The target is a peptidase from Desulfobulbales: MTTALIVCIGNDLVADDGAGQAVHASLEAISLAAGTRLVFLGLGGIDLLEVMNGEDLLVVIDAVQLGAAPGFVHVLDWQAIPALGPRPVSGHGIGIREAIEVGRRLYPERIPTNIYLIGIEGKCFNQLGQRLSPEVAAAVPRAVDQLLRLLP

The starting design is a 71-residue minibinder: SIIDRLIKYLANILLDVLYSREYFKQMAKESGSPEDIKLYKKYVKELEKEEKKLVKELKESFEIRREIRKQ

The binder's two helices lie across a hydrophobic patch formed by the target's Ile46, Leu49, Ile94, Val102 and Leu106. Charged target residues border it, including Asp47, Glu50, Glu98 and Arg105. All structures and outcomes here are computed predictions, plausible but untested by experiment.

## Step 1: Arg21

What does R21Q do for the binder? It is predicted to improve binding. Arg21, on helix 1, holds a positive charge near the target's Arg105, whereas neutral glutamine only grazes that residue, probably relieving repulsion. This variant becomes the working design.

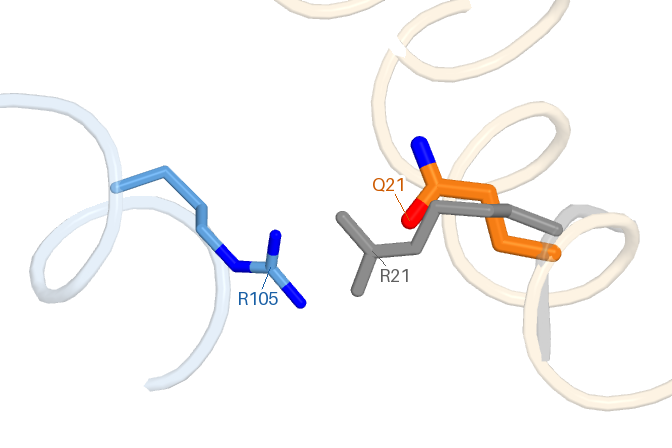
R21Q beside target Arg105, with the old side chain gray, the new one orange and target residues blue. These views use one predicted model apiece and draw its polar contacts as dashes; the text counts only contacts that most of the models share.

## Step 2: Lys8, Glu22, Ser61

What follows from K8Q, E22V and S61A? The modelled interface improves, and all three are kept. Lys8 brushes target Ile94, Gln8 brushes Ile46 as well, and positions 22 and 61 make no lasting contact. Elsewhere, binder Tyr19 gains packing against target Leu84, and binder Val55 against Arg105. No single substitution can be credited.

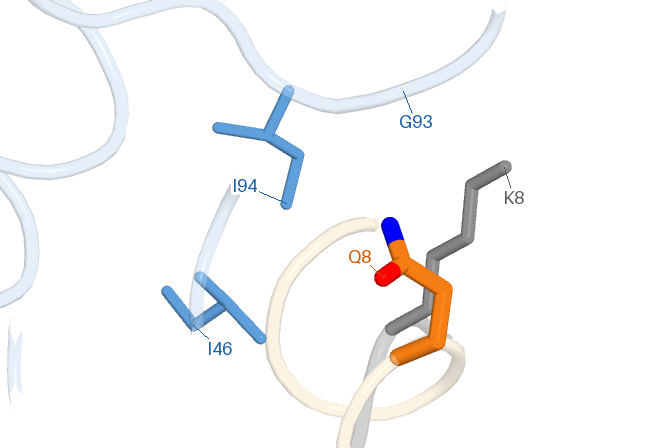
K8Q with target Ile46, Gly93 and Ile94.

## Step 3: Leu15, Leu18, Val55, Arg65

How do L15T, L18V, V55L and R65M fare? They are predicted to impair binding severely and are dropped. Thr15 reaches target Leu84 but loses leucine's contacts with Ile94 and Val102. Val18 scarcely reaches target Arg105, while Leu55 keeps valine's partners. Met65 rests on target Glu50 without arginine's salt bridges to it and Asp47. Lost packing and charge pairing may both contribute.

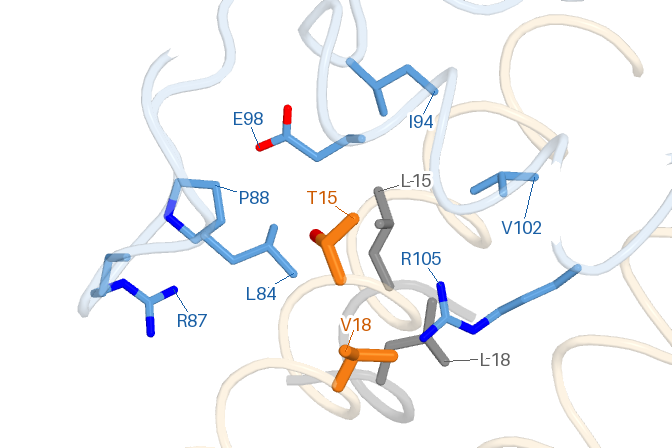
L15T and L18V with target Leu84, Ile94, Glu98, Val102 and Arg105.

## Step 4: Tyr19, Glu51, Lys59, Phe62

What about Y19Q, E51H, K59E and F62V? The modelled interface deteriorates sharply, leaving no reliable placement for the binder. In the working design, which stands, Tyr19 hydrogen-bonds to target Glu98, Glu51 pairs with target Arg105, Lys59 bonds to the backbone of target Leu106, and Phe62 covers target Glu50 and Leu106. Any of these could matter.

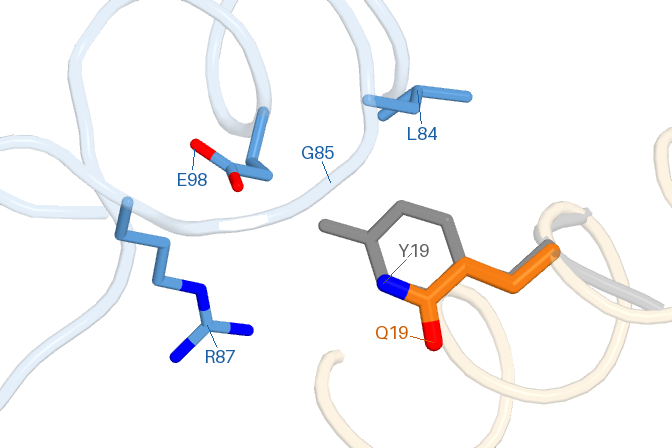
Y19Q overlaid on the earlier design's pose, with target Leu84, Gly85, Arg87 and Glu98.

## Step 5: Ala11

What does removing a methyl group with A11G do? It is predicted to be harmful, so alanine stays. Ala11 sits against target Ile46, whereas glycine only skims Ile46 and Ile94. The lost packing is a likely cause, and glycine's flexibility may also loosen helix 1.

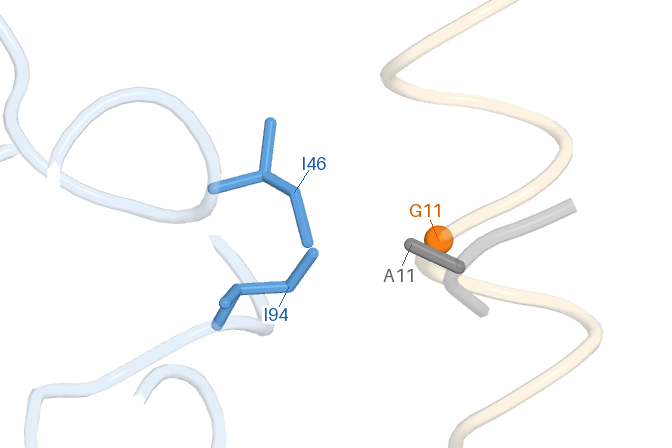
A11G with target Ile46 and Ile94.

## Step 6: Ala11, Leu18, Val55

How do A11V, L18V and V55A combine? They are predicted to be very harmful and are discarded. Val11 adds target Ile94 to the Ile46 contact, but binder Leu15 loses Ile94, suggesting crowding. Val18 still meets target Arg105, while the smaller Ala55 nearly lets go of Arg105 and Leu106. These effects cannot be separated.

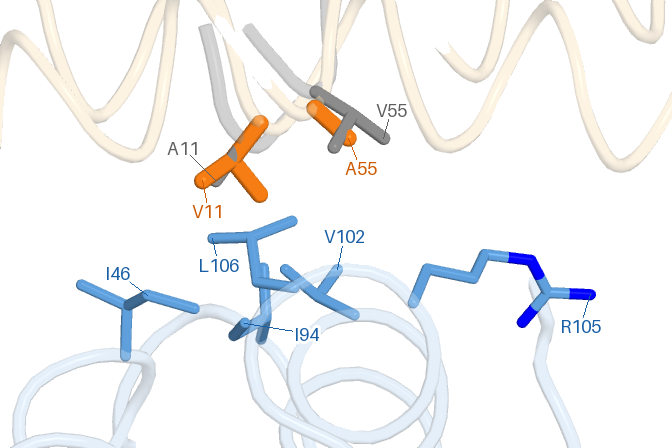
A11V and V55A with target Ile46, Ile94, Arg105 and Leu106.

## Step 7: Lys41

What does K41N change? It is predicted to be harmless, but offers no gain and is not kept. Neither side chain at this helix 2 position steadily touches the target.

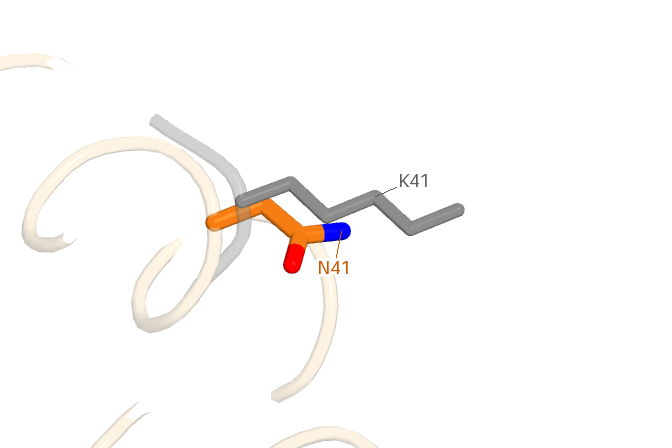
K41N, with no target residue near enough to draw.

## Step 8: Val55, Leu58, Lys59, Arg65

What happens with V55I, L58V, K59E and R65A on helix 2? They are predicted to impair binding greatly, with no dependable pose, and are dropped. The original Val55, Leu58 and Lys59 surround target Leu106, and Arg65 pairs with target Asp47 and Glu50. Alanine cannot form those salt bridges, nor can glutamate donate lysine's hydrogen bond, which may explain part of the loss.

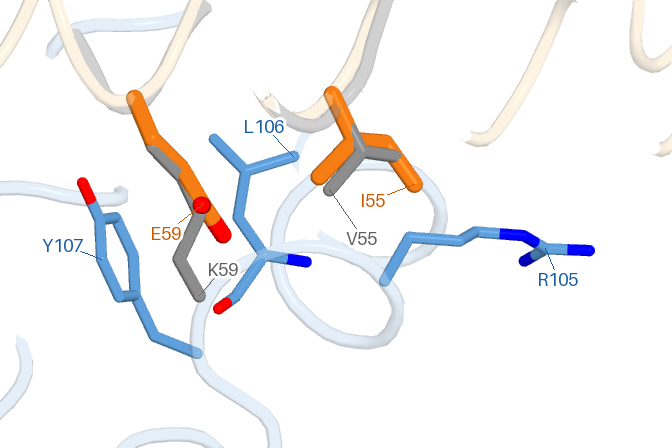
K59E and V55I overlaid on the earlier design's pose, with target Arg105, Leu106 and Tyr107.

## Step 9: Gln8, Asn12, Leu58

Where do Q8T, N12D and L58Y lead? The modelled interface deteriorates badly, and the variant, its placement uncertain, is set aside. Gln8 and Asn12 touch the target only lightly, whereas Leu58 lies against target Leu106. Tyrosine may be too bulky there, though the other substitutions could share the blame.

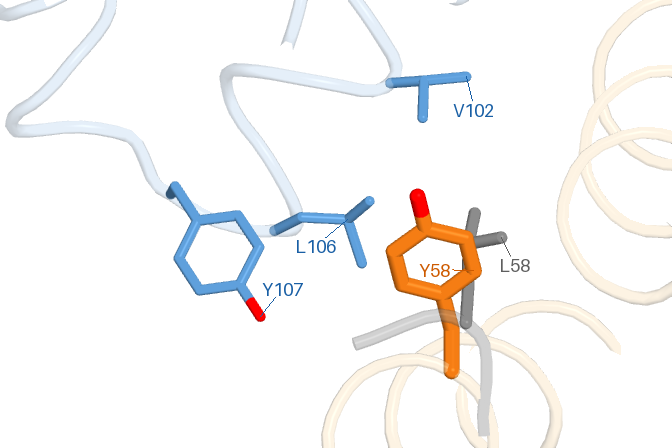
L58Y with target Val102, Leu106 and Tyr107.

## Step 10: Leu14, Phe62, Arg65

How does the binder respond to L14F, F62E and R65N? The set is predicted to be very harmful, yields no trustworthy pose and is rejected. L14F enlarges a side chain resting on target Val102. F62E puts a negative charge where a ring meets target Glu50 and Leu106, and R65N removes a positive partner of Glu50. Crowding and repulsion are both plausible.

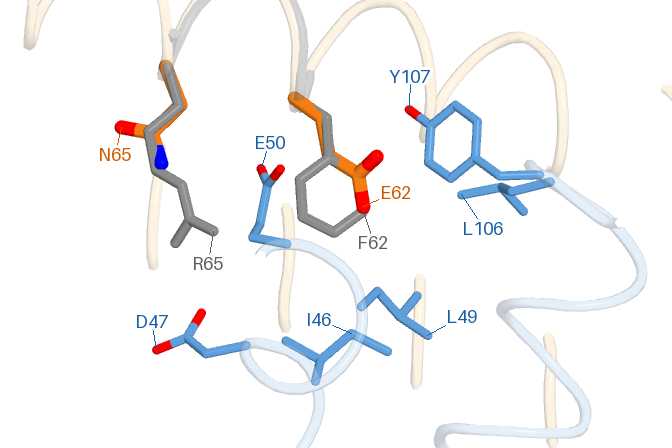
F62E and R65N overlaid on the earlier design's pose, with target Asp47, Glu50 and Leu106.

## Step 11: Leu18, Tyr19, Glu51, Val55

What comes of L18K, Y19F, E51F and V55A? They are predicted to impair binding strongly and are not kept. Phe19 lacks the hydroxyl that bonds to target Glu98, Phe51 packs against target Arg105 without a salt bridge, and Ala55 holds only target Leu106. Lys18 leaves Arg105 to pair with target Glu101, and binder Glu48 takes up Arg105, but these new salt bridges apparently cannot compensate.

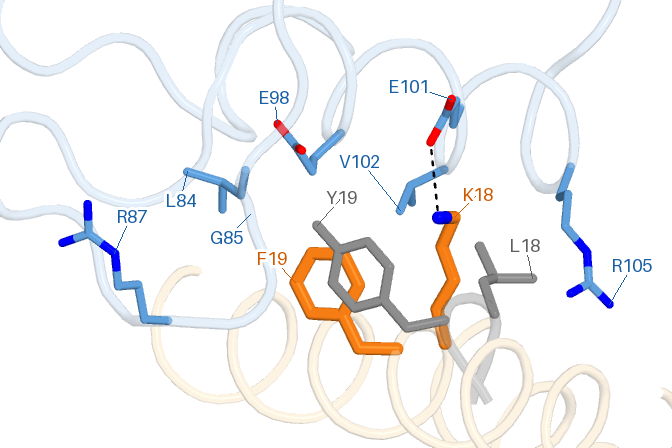
Y19F and L18K with target Leu84, Glu98, Glu101 and Arg105.

## Step 12: Gln8, Ile13, Ser20, Lys52

What do Q8H, I13L, S20D and K52A bring? They are predicted to be helpful, and all join the working design. His8 settles against target Ile94, which glutamine only brushes, while the other three positions stay out of steady contact. Binder Leu18 also gains target Leu84, and binder Tyr19 gains Pro86. A closer fit to these loop residues may explain the group's benefit.

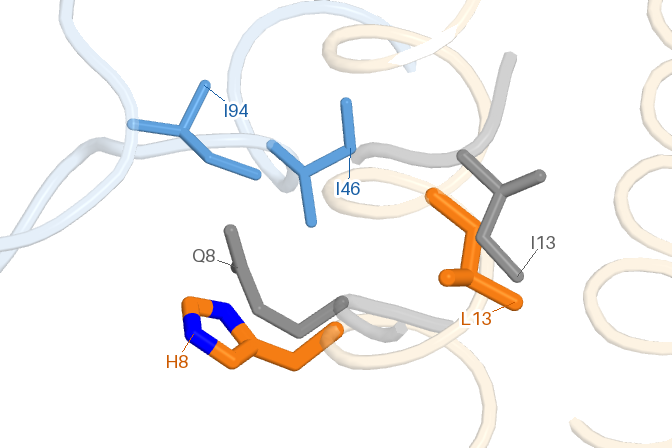
Q8H and I13L with target Ile46 and Ile94.

## Step 13: Ile64

What is the effect of I64T? Predicted binding is essentially unchanged, and isoleucine stays. Although it neighbors the binder's salt-bridging Arg65, position 64 makes no lasting target contact with either side chain.

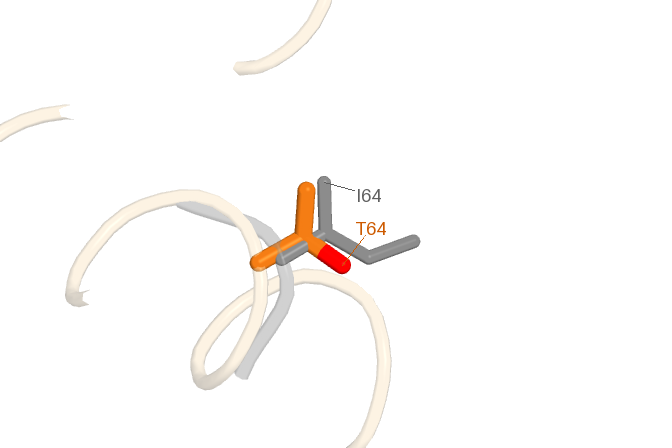
I64T, with no target residue within drawing range.

## Step 14: Val44, Lys56, Lys70

How do V44I, K56P and K70A turn out? They are predicted to be neutral and are not adopted. None of these positions steadily meets the target. Binder Phe62 gains target Ile46, while binder His8 loses Ile94. Proline usually disrupts helices, and the contacts do not explain why it is tolerated here.

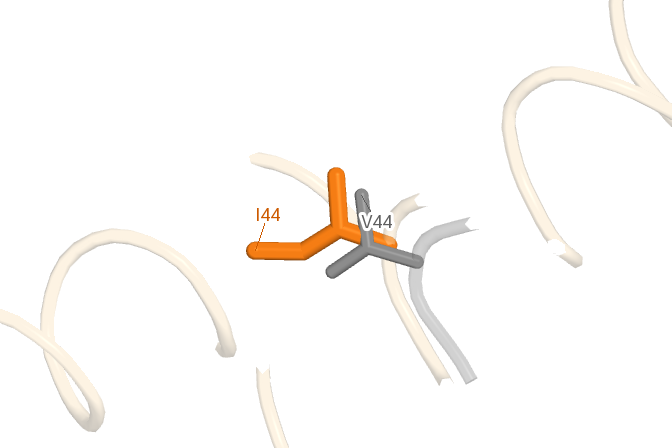
V44I, with no target residue close enough to show.

## Step 15: Asp4, His8, Asn12

What results from D4S, H8Q and N12E? The modelled interface holds about level, so the working design stands. Position 4 stays out of contact, Gln8 loosens histidine's hold on target Ile94, and Glu12 lies against Ile94 as asparagine does. His8 therefore seems dispensable in this combination.

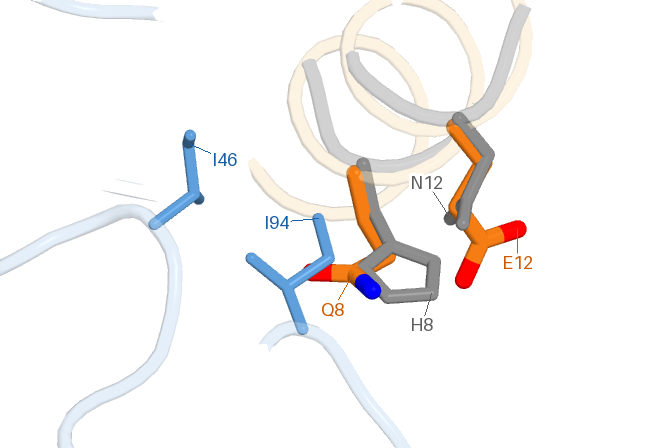
H8Q and N12E with target Ile46 and Ile94.

## Step 16: His8, Asn12, Glu57

What if H8Q and N12E come with E57Q? They are predicted to be harmless, and again are not carried forward. Contact with target Ile94 fades at position 8 and persists at 12, while position 57 has no steady partner before or after.

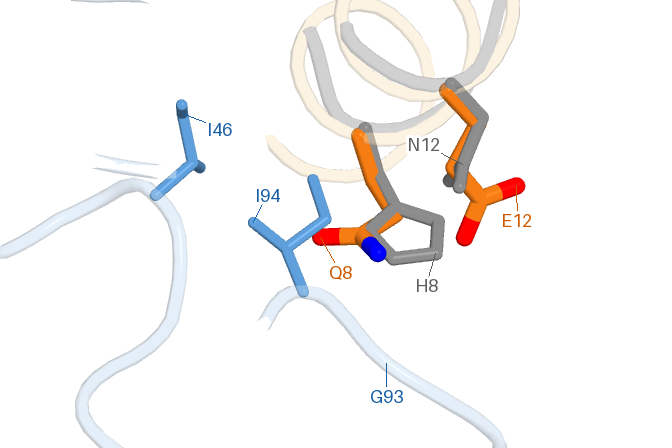
H8Q and N12E with target Ile46, Gly93 and Ile94.

## Step 17: Glu57

And E57Q alone? Predicted binding stays about the same, and glutamate remains. Neither residue engages the target, and the result suggests that E57Q is not masking an effect of the other substitutions in step 16.

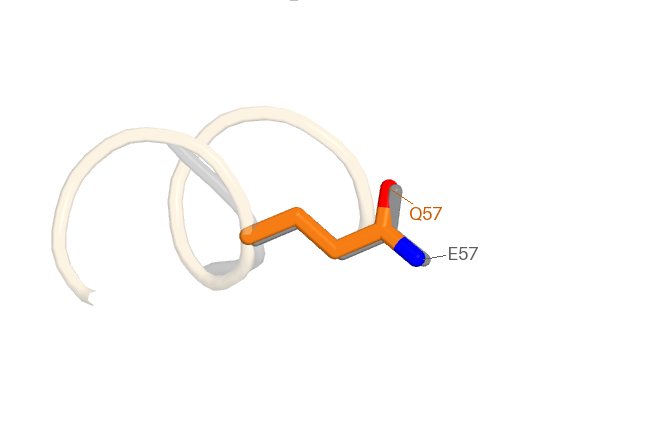
E57Q, with no target residue near enough to appear.

## Step 18: Leu15, Leu58, Lys59, Phe62

What do L15Y, L58F, K59S and F62Y do together? The modelled interface deteriorates greatly, no reliable pose emerges, and the set is dropped. Leu15 normally fits among target Ile94, Glu98 and Val102, while the other three meet target Leu106. The larger side chains may overfill these spaces, and serine may be too short to replace lysine's hydrogen bond.

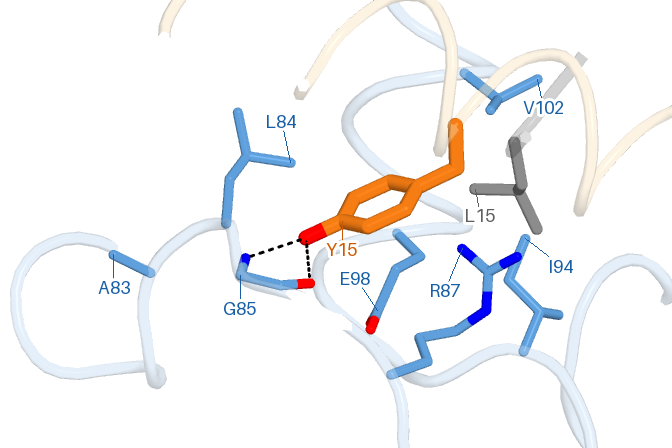
L15Y with target Leu84, Ile94, Glu98 and Val102.

## What this target wants

The best design is that of step 12, which includes the substitutions of steps 1 and 2 and is predicted to bind far better than the start: SIIDRLIHYLANLLLDVLYDQVYFKQMAKESGSPEDIKLYKKYVKELEKEEAKLVKELKEAFEIRREIRKQ

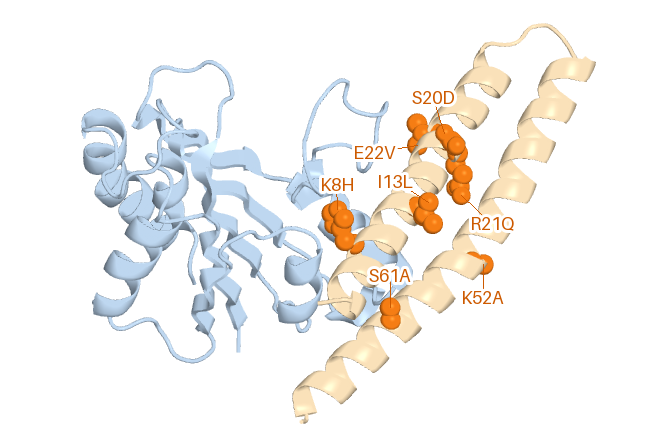
The final complex, with the target pale blue, the binder pale orange and side chains that differ from the start as orange spheres.

The predictions favor keeping the binder's hydrophobic core contacts while adjusting their surroundings. On helix 1, that means a small Ala11 against target Ile46, Leu14 and Leu15 against target Val102, and Leu18 against target Leu84 and Arg105. Binder Tyr19 offers a ring to the target loop from Leu84 to Pro88 and a hydroxyl to Glu98. On helix 2, Val55, Leu58 and Phe62 enclose target Leu106, with Lys59 donating a hydrogen bond to its backbone.

At the rim, the predictions favor complementary charges. Binder Asp16 and Glu51 pair with target Arg87 and Arg105, respectively. Binder Arg65, Arg66 and Arg69 pair with target Glu50, and Arg65 also reaches Asp47. Neutral glutamine suits position 21, while positions 41, 57 and 64 tolerate the substitutions tried.

The clearest things to avoid are arginine at 21 and glycine at 11, each tested alone. Resizing the core side chains or removing their neighboring hydrogen bonds and salt bridges is also disfavored, though that evidence comes from combined substitutions.